Scientist: The target is an Immunity protein 63 domain-containing protein from Rhizobium, possibly just one domain of it: MPKIIDDLVYFLERQVDGKYQIEGEHGLADLGNTVPGFGDRITLTIHNAGISIMEVVGRHFVRHYDEASDSEWIAWFIIVQSIDLPEADDLFDVINEHYRRWVRAHPDE

The starting minibinder is: SPAQEVLDMFRNAPDDEISVEAKVAGIKFLRDLVRENPGDPELKSVILALWEEARARVERDGSPEMRFVFRIANLFLRRMQ

In silico complex, binder last:
């Protein structure tokens, strides 16, 4: 049986010039063995200063067999769109407060 | 214009000379302008110029902060018809 190389999840966002920008590249385990679904939101904080929210608008499951290495890899390509939510600043405040509390409780980490 | 001043900040300084806080404040200011003026062609021209500058910096060796600016500039352009 071919060796399976898997656990890759890519986040791609289409730019206004039609090209795709890689917004993230993760192992599936790093995402809790879950692939985000349509309408799920990927929220990124930039240090303690800002927030970026992306929404899943497409999913591509790709299986690729490489004959030279007799291996198969499996990847998800998750198409995202950045969104402007009215509640983004309030959401950032909640997330940042939770992070500050977590840091306070885990001072060695 | 104030929007042009934000663009000029990103154009005229190296990435590491623009603080994270200044980048985020600039983006939040432009967000408010875009929310209130989505059809303003002068604002759209400024946002397109910002998008082009951010793209160029990300292609060279963009910081996570410049990738944030690039991502959000793209969002603004999509929202401005």
């Amino acid at each position: 049986m071919p060796k399976i190389i898997d656990d890759l999840v890519y986040f791609l966002e289409r730019q206004v010039d039609g090209k795709y920008q890689i917004e993230g590249e993760h192992g599936l385990a790093d995402l809790g063995n879950t692939v985000p679904g349509f309408g799920d939101r990927i929220t990124l904080t930039i240090h303690n200063a800002g927030i970026s929210i992306m929404e899943v608008v497409g999913r591509h499951f790709v299986r690729h067999y490489d004959e030279a290495s007799d291996s198969e890899w499996i990847a998800w390509f998750i198409i995202v769109q950045s969104i402007d939510l009215p509640e983004a600043d309030d959401l950032f405040d909640v997330i940042n407060e939770h992070y500050r509390r977590w840091v306070r409780a885990h001072p060695d980490e | 214009s104030p929007a042009q001043e934000v663009l000029d900040m990103f154009r005229n300084a190296p990435d590491d000379e623009i603080s994270v806080e200044a980048k985020v404040a600039g983006i939040k200011f432009l967000r408010d302008l875009v929310r209130e003026n989505p059809g303003d062609p002068e604002l759209k021209s400024v946002i397109l110029a910002l998008w082009e500058e951010a793209r160029a910096r990300v292609e060279r060796d963009g910081s996570p902060e410049m990738r944030f600016v690039f991502r959000i500039a793209n969002l603004f352009l999509r929202r401005m018809q």

Colleague: The structures and binding effects here are all computed, and however plausible, none is a measurement.

Scientist: What happens with R35Y and R71N in the binder?

Colleague: Predicted affinity decreases sharply. In the starting design, R35 on helix 2 forms a salt bridge with the target's D84 and a hydrogen bond to its L85 backbone. R71 on helix 4 pairs with the target's E23, lies against M54 and hydrogen-bonds to S52. Both swaps remove a positive charge facing an acid, but the variant has no reliable pose, and their effects can't be separated.

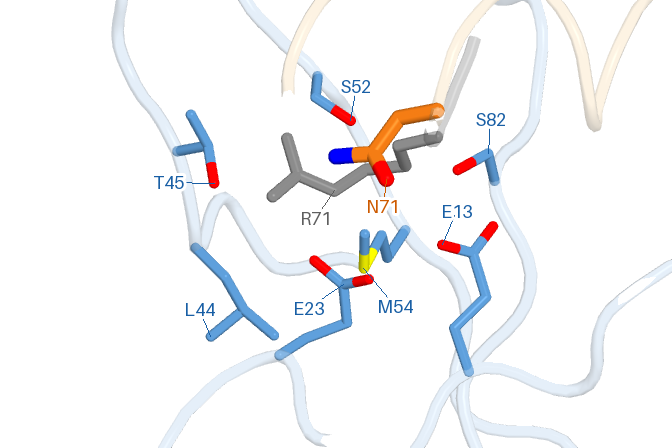
R71N near the target's E23, S52 and M54, with the old side chain gray, the new one orange and target residues blue. The close-ups each come from a single predicted structure, whose polar contacts are dashed; the text counts only contacts that most of the models share.

Scientist: And R71K alone?

Colleague: It is predicted to impair binding severely, and no convincing complex emerges. Lysine keeps the charge, so charge alone seems insufficient. Arginine's broad, flat guanidinium group may be what lets it engage the target's E23 and S52 together.

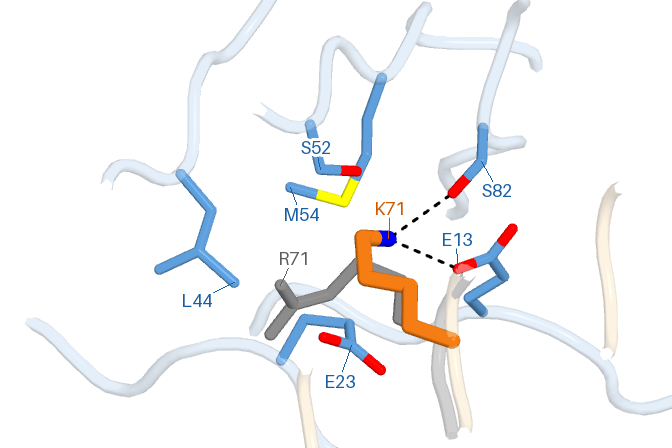
R71K with the target's E23, S52 and M54.

Scientist: What about K28R, E65A, F68Y and R71N together?

Colleague: Predicted affinity decreases. Originally, the binder's K28 grazes the target's A49 and D89, E65 hydrogen-bonds to its H47, and F68 rests on its I46 and S52. The new pose is uncertain. Losing R71 is a likely contributor, though no swap is isolated.

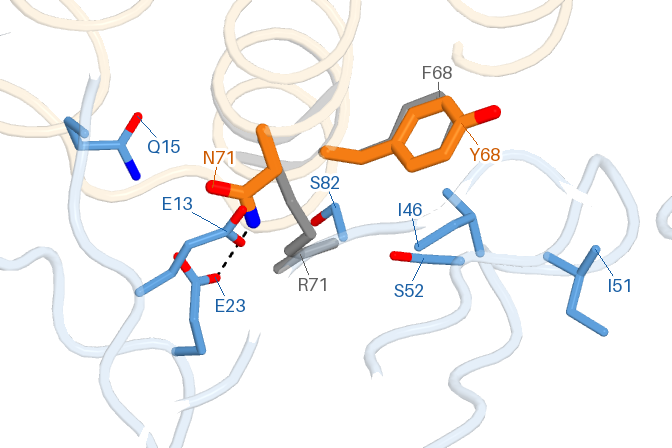
R71N and F68Y near the target's E23, I46 and S52.

Scientist: Suppose we combine R35P, R55S, F70H and N74Q?

Colleague: The predicted loss of affinity is large, with no dependable pose. The swaps remove the binder's R35 and R55, which pair with the target's D84 and D17. They also alter F70, which lies on the target's Q15 and Q21, and N74, which bonds to its V16 backbone. Proline may disturb helix 2 as well, but any of these could be responsible.

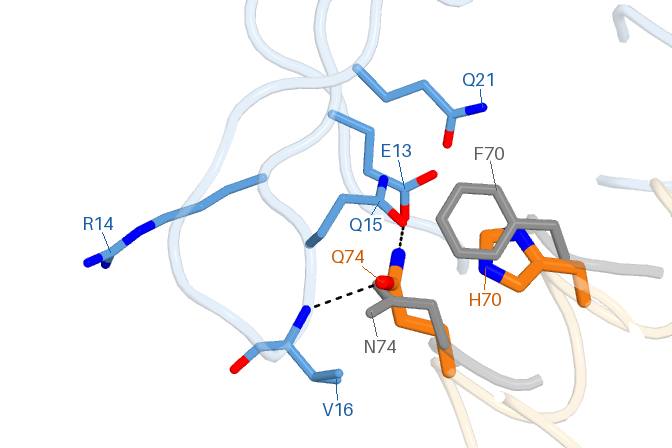
N74Q and F70H beside the target's Q15, V16 and Q21.

Scientist: How does F68L with R71Y fare?

Colleague: That pair is predicted to impair binding greatly. Leucine offers the target's I46 less surface than phenylalanine, and tyrosine cannot form a salt bridge with its E23. Without a trustworthy pose, those remain chemical inferences.

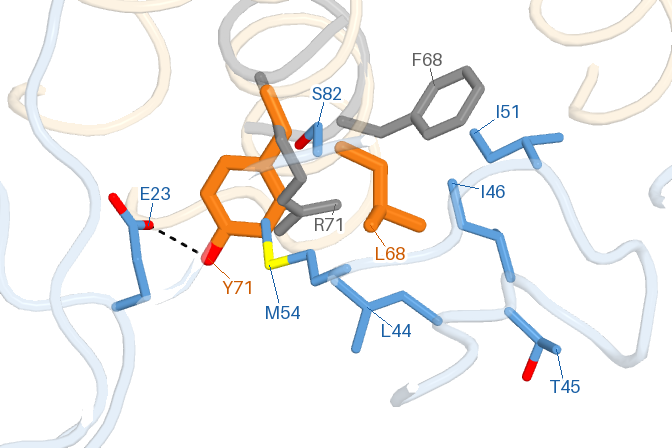
R71Y and F68L near the target's E23, I46 and M54.

Scientist: What does K28V do by itself?

Colleague: It lowers predicted affinity. The lysine on helix 2 only brushes the target's A49 and D89, and valine makes no lasting contact. Such a small change in contacts explains little. Perhaps valine's short reach or poor fit in helices matters.

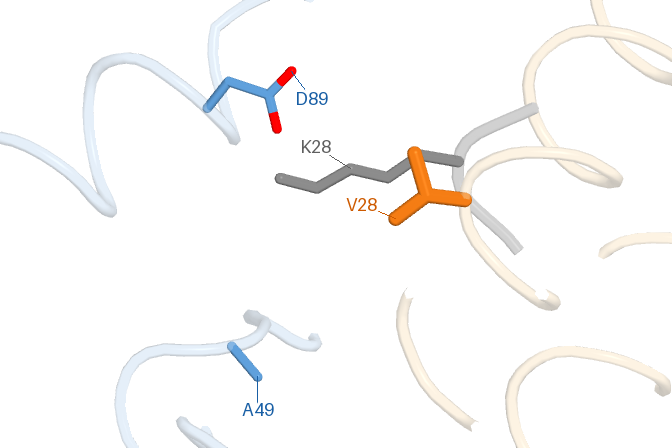
K28V with the target's A49 and D89.

Scientist: And R71Q?

Colleague: Predicted affinity falls steeply, and the binder's placement is unresolved. Glutamine can donate hydrogen bonds, but it is shorter and neutral, so it probably cannot replace arginine against the target's E23, S52 and M54.

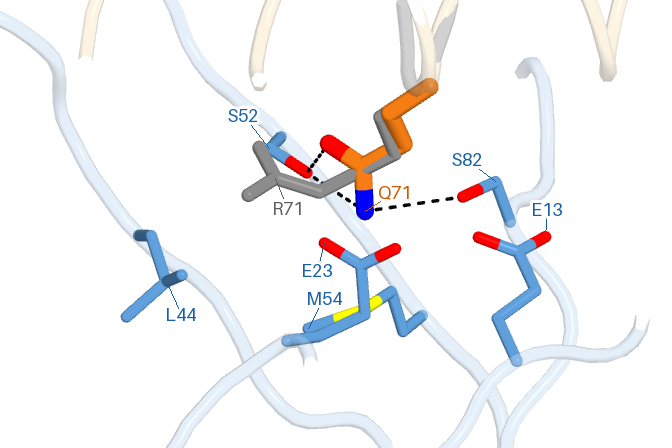
R71Q among the target's E23, S52 and M54.

Scientist: What about pairing K28L with F68D?

Colleague: Predicted affinity is essentially unchanged, so the starting design remains the best design so far. The pose shifts. The binder's L28 now meets the target's I51, while D68 still touches I46 but loses S52. The binder's I27 gains packing on the target's I46 and I51, and its R31 bonds to the I51 backbone. Meanwhile, W51 and R55 on binder helix 3 let go of the target's V16–D17 loop. The gains and losses appear to cancel.

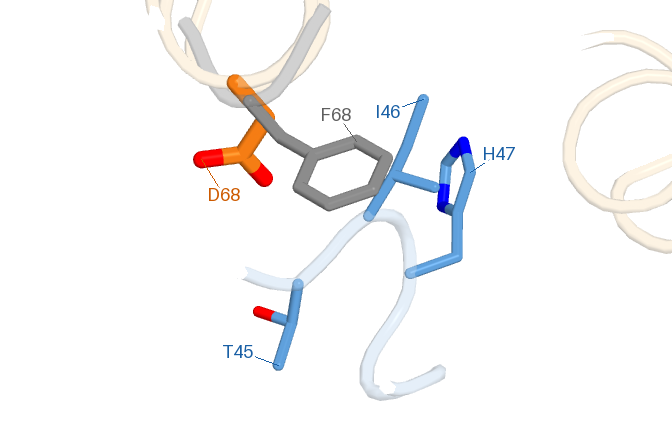
F68D near the target's I46 and H47, with the old binder laid onto the new pose.

Scientist: How about R35K and R78K?

Colleague: Together they are predicted to impair binding heavily, leaving no credible pose. R78 on helix 4 normally pairs with the target's E13, packs against Q81 and bonds to the S82 backbone, while R35 holds its D84. Both charges survive, so arginine's reach or bonding geometry probably matters at one or both sites.

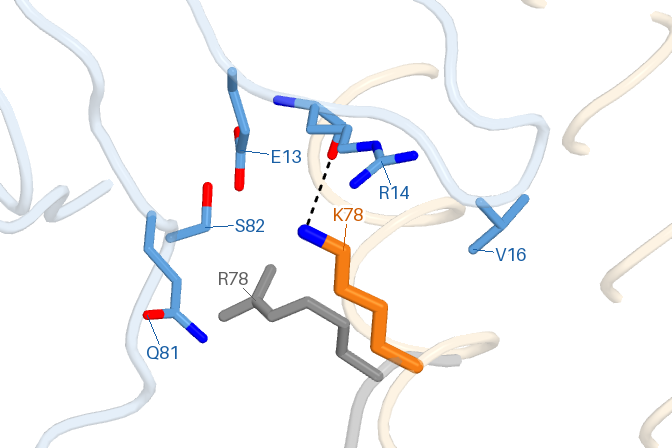
R78K with the target's E13, Q81 and S82.

Scientist: What follows from E65T?

Colleague: A decrease in predicted affinity. The glutamate on helix 4 both touches and hydrogen-bonds to the target's H47. Threonine may be too short for that, though the variant's pose is too uncertain to tell.

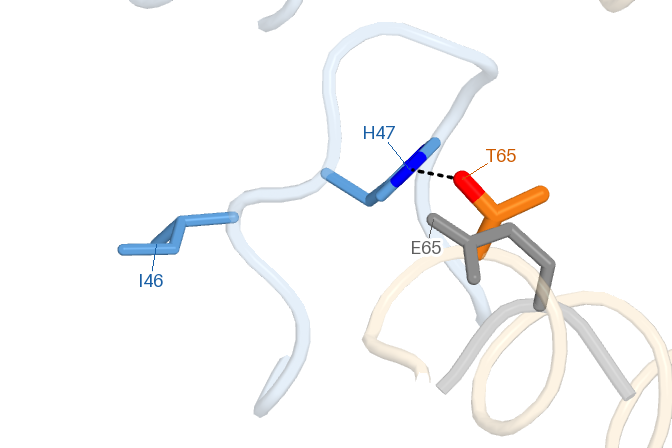
E65T beside the target's I46 and H47.

Scientist: And V20Y, F68L, F70Y and R71T as a set?

Colleague: They are predicted to impair binding, and the complex is poorly defined. The binder's V20 sits against the target's H47, where tyrosine adds considerable bulk. The other swaps alter helix 4's contacts with the target's I46, Q21 and E23. Replacing R71 is again a suspect, without being the only one.

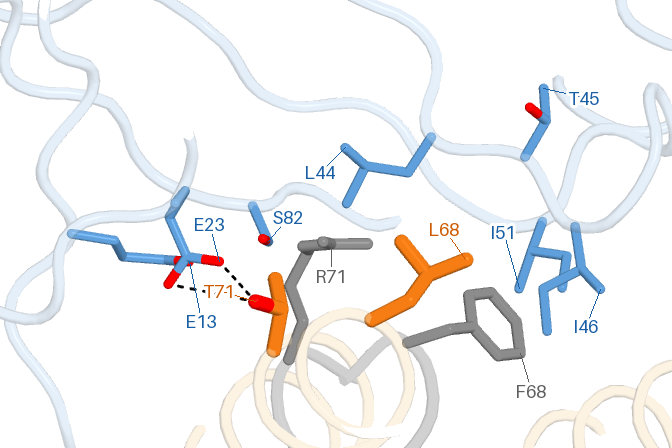
R71T and F68L near the target's E23, L44 and I46.

Scientist: What if we make V24A and E65D?

Colleague: Predicted affinity goes down. The binder's V24 covers the target's A49 and G50, whereas alanine reaches only A49. Aspartate at 65 loses the hydrogen bond and hardly meets the target's H47. The binder's V20 and F68 gain contacts around that loop, but F68 leaves the target's I46, R31 loses its D89 and R71 loses the bond to its S52. Shortening these side chains seems to unsettle the wider interface.

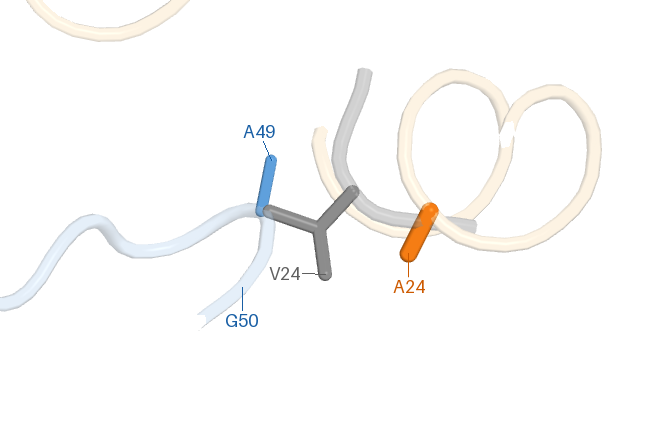
V24A against the target's A49 and G50.

Scientist: What is the effect of R31Y?

Colleague: Predicted affinity decreases dramatically, with no reliable pose. R31 on helix 2 lies against the target's D84 and forms a salt bridge with D89. A neutral aromatic ring is probably a poor match for that acidic patch.

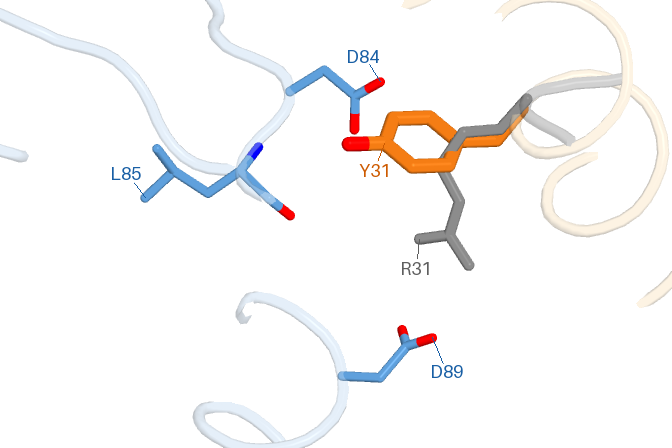
R31Y near the target's D84, L85 and D89, with the variant laid onto the earlier design's pose.

Scientist: And L75M?

Colleague: Predicted affinity increases, making this the best design so far. On helix 4, methionine touches the same target residues as leucine: S82, I83 and D84. The contacts don't explain the gain, though a flexible, unbranched chain may fit that surface more closely.

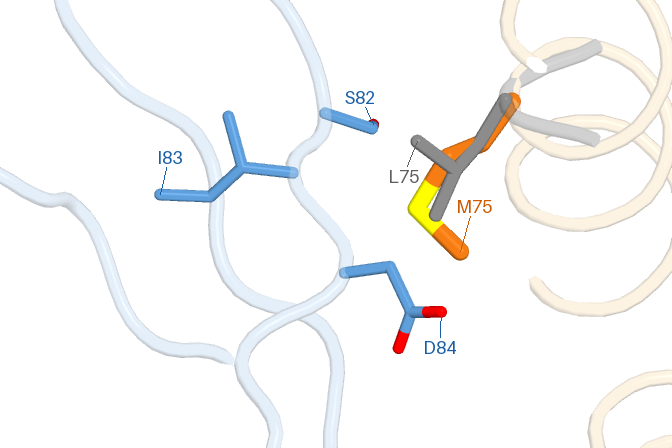
L75M against the target's S82, I83 and D84.

Scientist: Keeping M75, what do L33R, E59D, F68Y and R79Q do?

Colleague: They are predicted to improve binding, and all four carry forward. Binder positions 33 and 59 have no steady target contact before or after. Y68 rests on the target's I46 and S52 just as phenylalanine does, and Q79 gives up a salt bridge with its D84 for a faint touch. Nothing there accounts for the gain, and no swap can take the credit. F68Y also appears in an earlier unfavorable variant, but that one lacks R71.

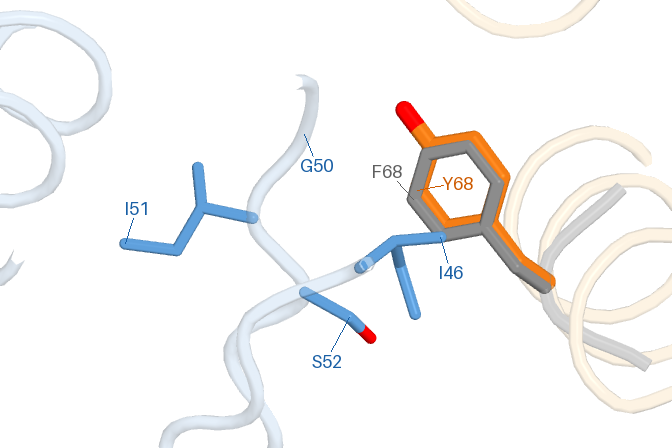
F68Y beside the target's I46 and S52.

Scientist: On that design, what about F70R and I72H?

Colleague: Predicted affinity increases, so both swaps stay. Where the binder's F70 rests on the target's Q15 and Q21, arginine hydrogen-bonds to Q21 and the I22 backbone and forms a salt bridge with E23. The binder's I72 scarcely reaches the target's S52, whereas histidine bonds to it and to the I51 backbone. Elsewhere, the binder's K28 pairs with the target's D89, its W51 bonds to Q15 and its V20 meets A49. Polar side chains seem to suit these exposed strands, though the two swaps aren't tested separately.

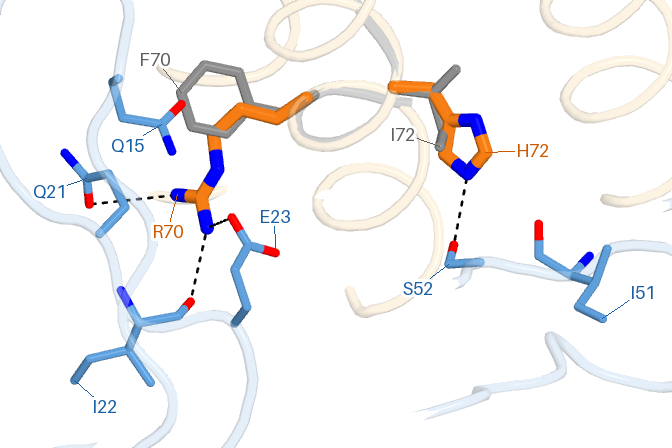
F70R and I72H with the target's Q21, I22, E23, I51 and S52.

Scientist: Which design comes out best overall?

Colleague: That one, with L33R, E59D, F68Y, F70R, I72H, L75M and R79Q. Its predicted affinity is far higher than the starting design's, and its modelled interface is confident. The sequence is: SPAQEVLDMFRNAPDDEISVEAKVAGIKFLRDRVRENPGDPELKSVILALWEEARARVDRDGSPEMRYVRRHANMFLRQMQ

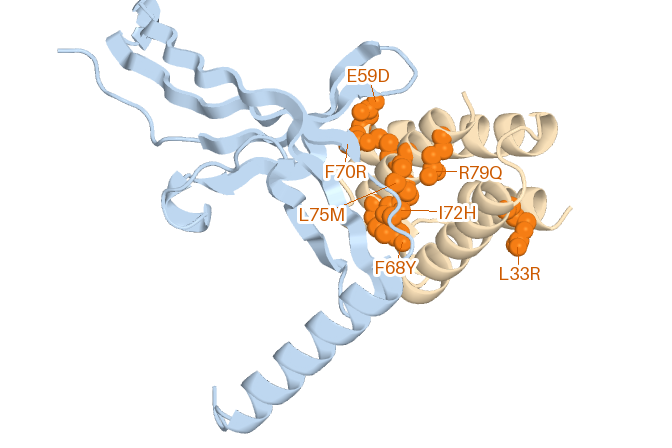
The final complex, with the target pale blue, the binder pale orange and side chains that differ from the start as orange spheres.

Scientist: So what does this target want from a binder?

Colleague: The predictions favor arginines facing its acids. The clearest cases are binder R71 at the target's E23 and R31 at its D89. R35 at D84 and R78 at E13 also look valuable, though they only change alongside other swaps. They further favor methionine at binder position 75 against the target's S82–D84 stretch, and hydrogen-bond donors at 70 and 72, taken together, along its strands. Around the target's I46–G50 segment, the favored design keeps valines at 20 and 24, a long glutamate at 65 and tyrosine at 68, though 68 seems more tolerant. Its W51 and N74 hold the target's Q15 and V16.

The predictions argue against replacing R71, even with lysine, against tyrosine at 31 or valine at 28, and against shortening the side chains that reach the target's H47 loop.